# A helical minibinder on the loops of a HAD family hydrolase

The starting design is a 73-residue minibinder that lays its second helix across a group of loops on a HAD family hydrolase from Chloroflexota. No experiments inform this account; the structures and binding effects are all computational predictions.

Target sequence: MRLKIFFDVDYTILAVDNSLRPGTRDTFEKLISDGHDVYIWSGVGLRNAEIRHHDLQDLVSGVYRKPIQNYVAGLLEFDVPHWPDFVIDDYPEIVETFGGVVCQPYYFRSASDDEMERIYGIISEFAETGESAQVGYRAATNGRPPTQE

Starting binder sequence: SAVMELIRLYRAVQKGELNGEQRAYFKQLFRVIFSRIVAKKAAGEPYTPEERELLRILKKKFPGSKELKELLQ

Near the beginning of helix 2, the binder meets the target's I68 and Y91. Midway along, binder residues K27 and R31 reach an acidic cluster formed by the target's D8, D10 and D90. Binder residues F26, F30 and F34 lie against a largely hydrophobic patch made of the target's Y11, V16, Y107 and F108, with L58, F62 and L68 closing in from later parts of the binder.

Substitutions are always in the binder, and the contact partners named for them belong to the target. Each variant is built on, and compared with, the baseline, the best design up to that point.

## The start of helix 2 and the aromatic patch

N19F replaces a loop asparagine, just before helix 2, that only grazes the target's Y91. The binder bearing N19F is predicted to underperform the baseline by a wide margin, and no reliable bound arrangement emerges. So slight a contact does not explain this, though the asparagine may help shape the entry to the helix.

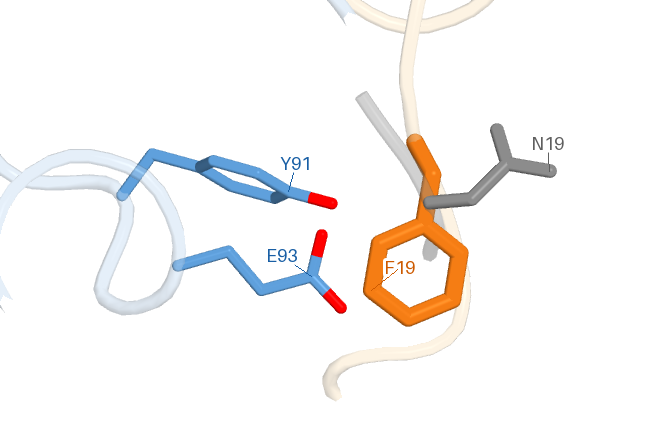
N19F near the target's Y91 and E93, with the old side chain in gray, the new one in orange and target residues in blue. Only one of the repeated predictions is pictured each time, with dashes for its possible hydrogen bonds; only those that persist from model to model count as bonds in the text.

A24V enlarges a helix 2 alanine that barely reaches the target's I68. Following this substitution, the modelled complex shows improved binding, and the variant becomes the baseline. The valine rests against G43 and V44, while several contacts around the target's Y91 rearrange. A small branched side chain probably fills space that alanine leaves open.

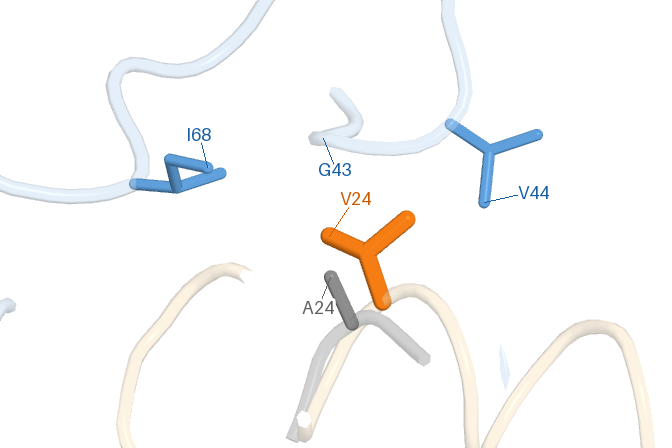
A24V with the target's G43, V44 and I68.

E21F alters a helix 2 residue lying against the target's I68, and F62L a loop residue that touches both Y107 and F108. Adding the pair should make binding weaker, so neither is kept. F21 extends to Q69, but L62 retains only F108. Losing the ring beside Y107 is a plausible cost, although the two effects cannot be separated.

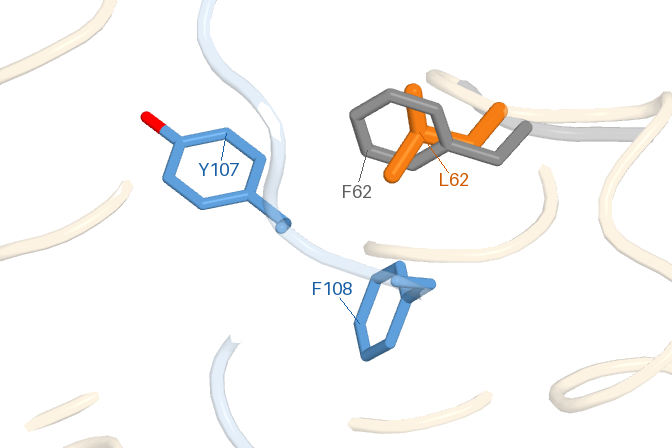
F62L with the target's Y107 and F108.

F34W changes a ring that sits on the target's V16 and F108, and F62H the one beside Y107 and F108. This variant is predicted to outperform the baseline, and both substitutions are carried forward. Each new ring keeps the same partners, while the binder's Y10 now meets Y107 and its F26 meets Y11. The patch seems to fit more closely, but neither substitution can be credited alone.

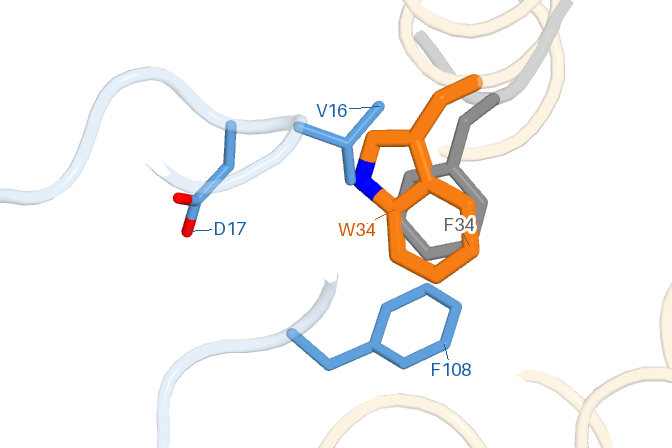
F34W with the target's V16, D17 and F108.

## The acidic cluster and its neighbours

V24S is combined with K27N. The valine contacts the target's G43 and V44; the lysine forms salt bridges with D8 and D90, hydrogen bonds to the backbone of D10 and lies along Y11. Following these substitutions, modelled binding is severely impaired, with no dependable placement of the binder. Removing a hydrophobic contact and a buried positive charge together is the likely cause.

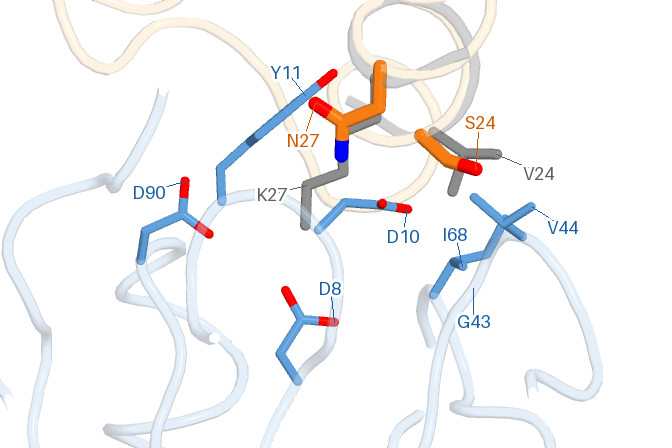
K27N and V24S, laid onto the earlier design's pose, with the target's D8, D10, Y11, G43, V44 and D90.

K27H changes only the lysine that bridges to the target's D8 and D90. This substitution should make binding weaker, and it is not kept. Histidine still lies against D10 and Y11, but the salt bridges and the hydrogen bond to the D10 backbone disappear. Being shorter and mostly uncharged, it probably cannot satisfy the cluster as lysine does.

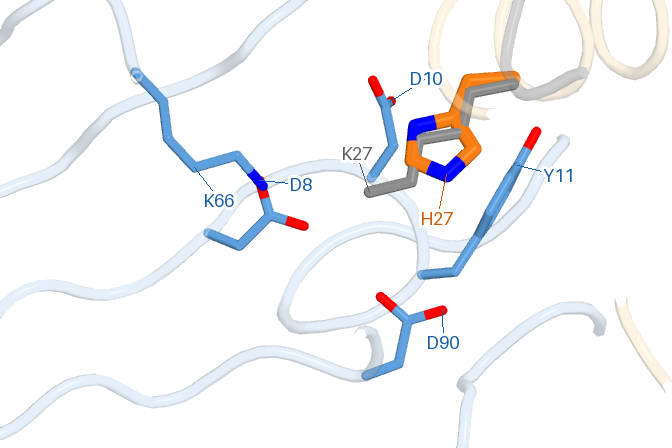
K27H with the target's D8, D10, Y11, K66 and D90.

F26I replaces a ring lying on the target's Y11 and Y107. It comes with R31L, at an arginine that pairs with D10 and hydrogen bonds to N18 and the backbone of A15 and V16. The variant is predicted to fall far below the baseline, and its binding mode is unresolved. Either the lost aromatic packing or the lost polar network could be responsible.

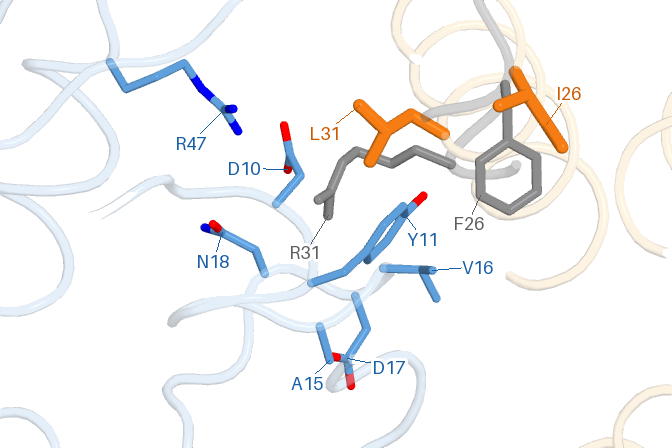
R31L and F26I with the target's D10, Y11, V16, N18 and R47.

## The flanks and centre of the hydrophobic face

G20V adds a side chain where helix 2 skims the target's I68 and Y91, and L58V shortens a helix 3 residue resting on F108. The computed complex shows greatly impaired binding. V20 contacts I68 and V58 still reaches F108, but the binder's F26 leaves Y11 and its H62 leaves Y107. One or both valines may shift the binder on the aromatic patch.

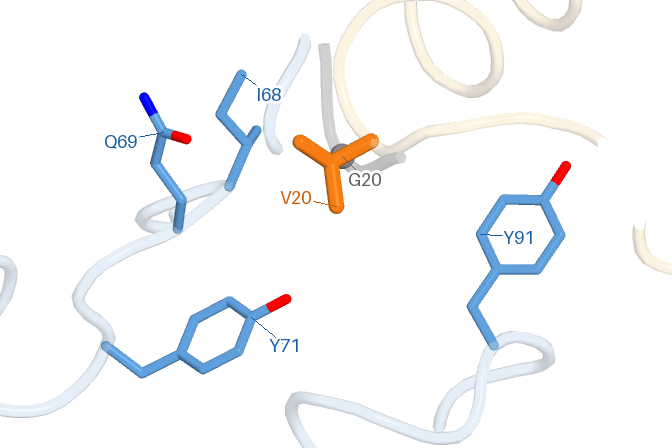
G20V with the target's I68, Q69, Y71 and Y91.

G20P alters the same lightly touching glycine, while H62S removes the ring beside the target's Y107 and F108. Together they should weaken binding, and the baseline stands. P20 meets I68 and Q69, and S62 keeps only F108. As with leucine at 62, loss of the Y107 contact accompanies a poorer result, suggesting that a ring is useful here, though proline may share the blame.

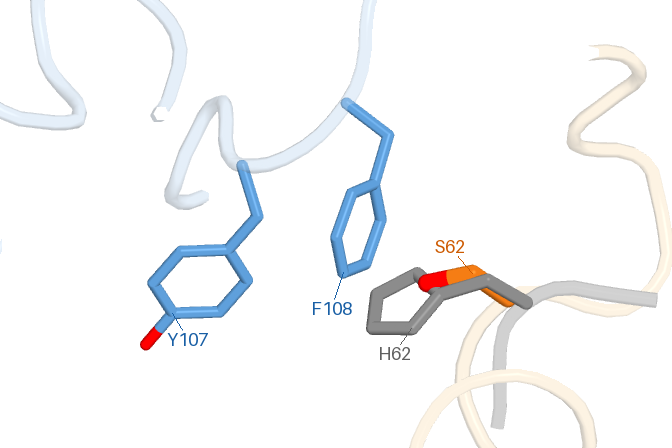
H62S with the target's Y107 and F108.

F30H acts at the centre of the patch, where phenylalanine touches the target's Y11, V16, Y107 and F108. The binder bearing F30H is predicted to perform far worse than the baseline. Histidine gains a hydrogen bond to Y11 but loses Y107, and the binder's K27, Q28 and R31 also give up contacts. A smaller, polar ring appears poorly suited to such hydrophobic surroundings.

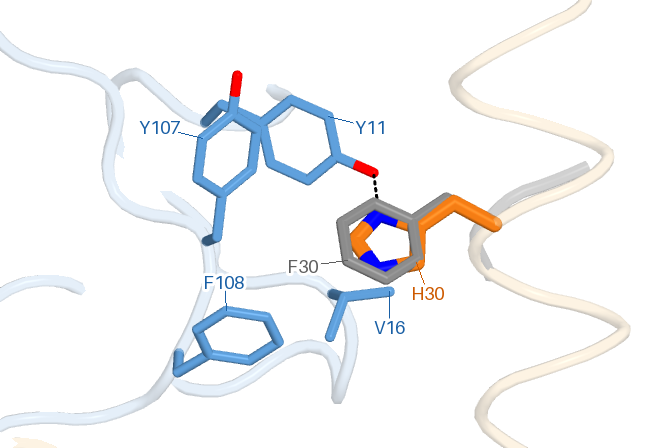
F30H with the target's Y11, V16, Y107 and F108.

## Along the length of helix 2

R23K and R31K exchange two arginines for lysine. R23 pairs with the target's D90 and lies on Y91, while R31 links D10, A15, V16 and N18. Modelled binding is essentially unchanged, and the baseline is retained. K23 loses the salt bridge and scarcely meets Y91; K31 keeps D10, V16 and N18 but loses the backbone hydrogen bonds. The lost interactions seem to contribute little.

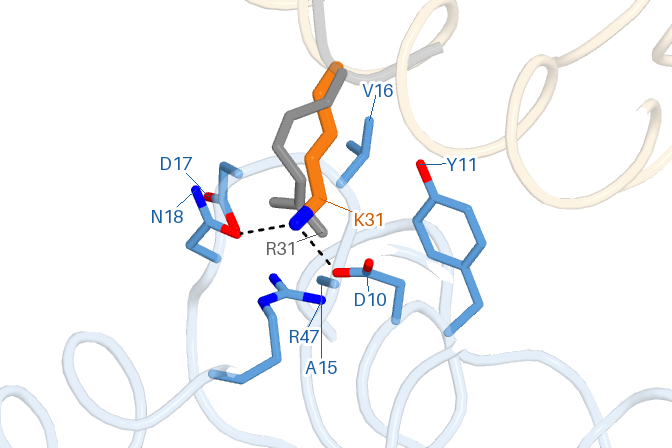
R31K with the target's D10, A15, V16, N18 and R47.

R23T and R31V remove the charges that pair with the target's D90 and D10. This should make binding about the same, so the baseline again stays. T23 rests on Y91, and V31 only brushes Y11 and V16. Both salt bridges appear dispensable, perhaps at 31 because the target's R47 offsets the attraction. The result also casts suspicion on F26I in the earlier pairing with R31L.

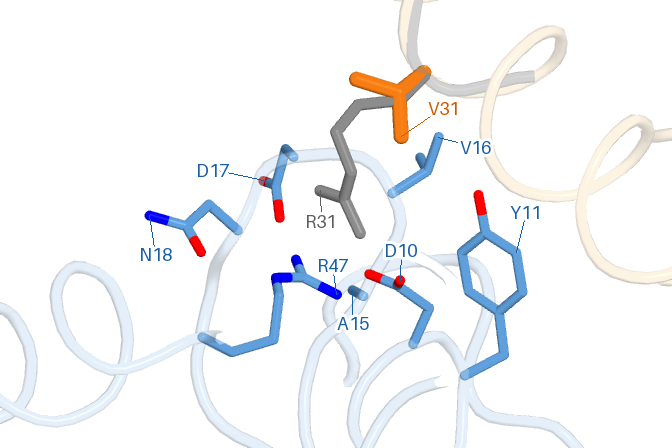
R31V with the target's D10, Y11, V16, N18 and R47.

E21D shortens a residue now barely in touch with the target's I68, and W34R replaces the ring on V16 and F108. The variant is predicted to underperform the baseline substantially. D21 remains peripheral, whereas R34 contacts V16 and D17 and loses F108; the binder's V24 and Q28 also leave V44. Exchanging an aromatic surface for a charge is the likelier, though unisolated, cause.

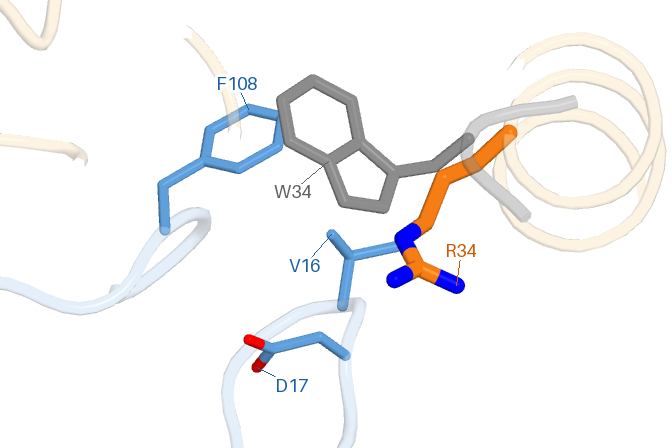
W34R with the target's V16, D17 and F108.

N19A changes the asparagine grazing the target's Y91, and F26L the ring on Y11 and Y107. Following these substitutions, predicted binding is sharply impaired. A19 still grazes Y91, but L26 has no lasting target contact, and the binder's K27 loses its bridge to D90. Leucine may be unable to span the tyrosines, although the earlier N19F result means position 19 could also contribute.

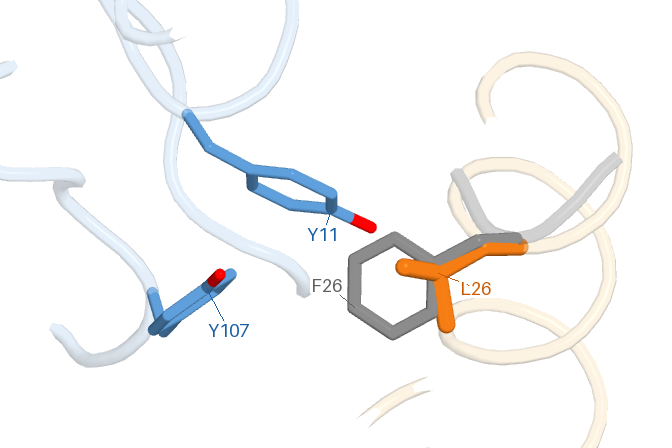
F26L with the target's Y11 and Y107.

G20L and V24Q enlarge the glycine near the target's I68 and Y91 and the valine on G43 and V44. Adding them should make binding much weaker. L20 reaches I68, Y71 and Y91, and Q24 trades V44 for I68, while the binder's R31 loses its hydrogen bonds to A15, V16 and N18. Extra bulk at this end may displace the helix despite the new contacts.

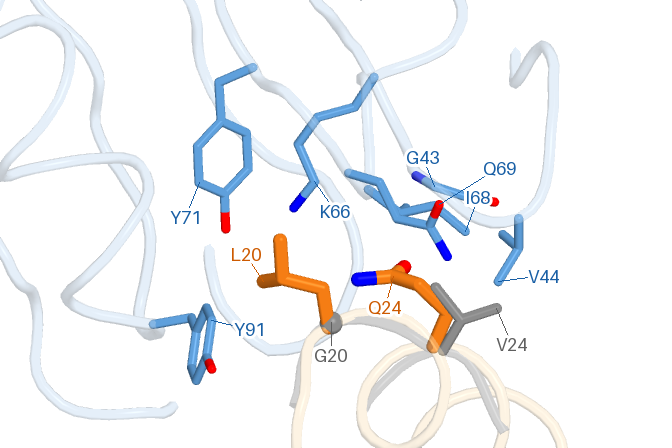
V24Q and G20L with the target's G43, V44, I68, Y71 and Y91.

## The periphery of the interface

R31P replaces the arginine linked to the target's D10, A15, V16 and N18, and S35N changes a residue with no steady partner. The variant is predicted to perform like the baseline and is not adopted. P31 touches only V16, N35 stays clear of the target, and the binder's K27 loses its D90 bridge. Position 31 again looks permissive, though the contacts do not explain why a helix-disrupting proline is tolerated.

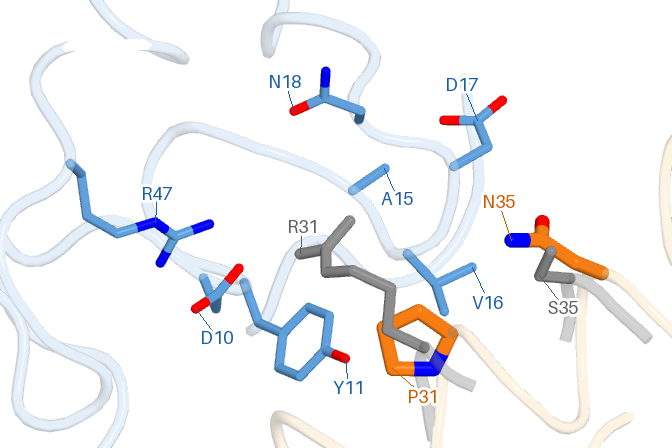
R31P and S35N with the target's D10, V16, N18 and R47.

Q28I alters a residue resting on the target's V44, and V32I one that makes no regular contact. The modelled complex shows about the same binding, leaving the baseline in place. I28 keeps V44 and I32 gains nothing, while the binder's Y10 loses Y107 and its K27 loses D90. Added hydrophobicity apparently finds little new surface to cover here.

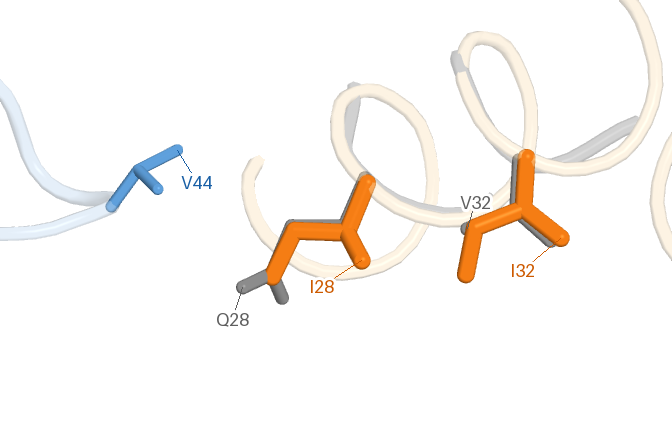
Q28I and V32I with the target's V44.

R31K, at the arginine paired with the target's D10, is combined with E67V. This helix 4 glutamate hydrogen bonds to the backbone of R109 but lies near the like-charged D17. The pair should make binding tighter, and both are kept. K31 holds D10, V16 and N18, while V67 barely reaches R109. Since R31K gave no gain alongside R23K, relief of repulsion from D17 is a reasonable explanation, but E67V is never examined alone.

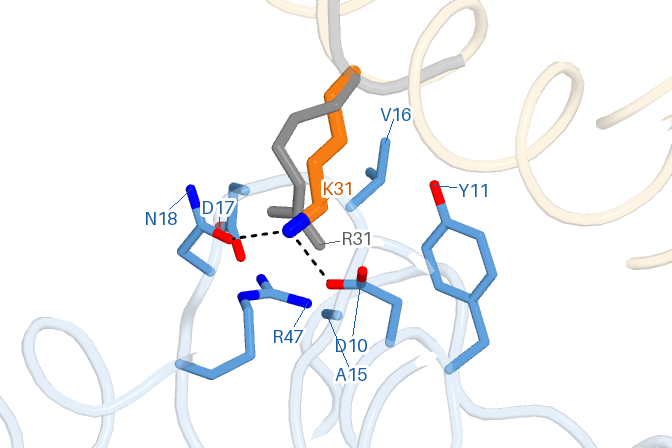
R31K with the target's D10, A15, V16, N18 and R47.

## What the target favors

The best design carries A24V, R31K, F34W, F62H and E67V. It is predicted to bind far better than the starting design, with a confidently modelled interface.

Final binder sequence: SAVMELIRLYRAVQKGELNGEQRVYFKQLFKVIWSRIVAKKAAGEPYTPEERELLRILKKKHPGSKVLKELLQ

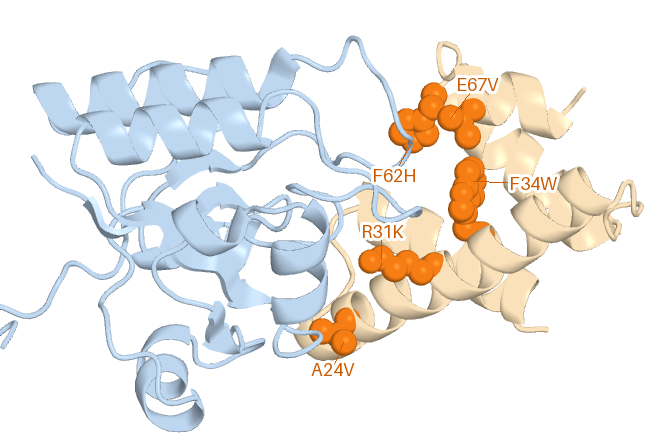
The whole final complex, with the target in pale blue, the binder in pale orange and side chains that differ from the start as orange spheres.

The predictions favor aromatic coverage of the target's Y11, V16, Y107 and F108. Phenylalanine at binder position 30 has the clearest support. Paired substitutions also point to phenylalanine at 26, a large ring such as tryptophan at 34, and a ring at 62 that reaches Y107, with leucines at 58 and 68 resting on F108. Two further positions help carry the interface: lysine at 27, reaching the acidic cluster around the target's D8, and a compact hydrophobic valine at 24, against G43 and V44.

Binder positions 23, 28, 31, 32 and 35 appear more tolerant, even where a salt bridge is given up, and an uncharged residue at 67 may suit the neighbourhood of the target's D17. The predictions argue against a polar ring at 30, loss of the charge at 27 and, less directly, aliphatic residues at 26 or arginine at 34. They also favor leaving N19 and G20 alone, since every variant that changes either is predicted to bind less well, although both barely meet the target.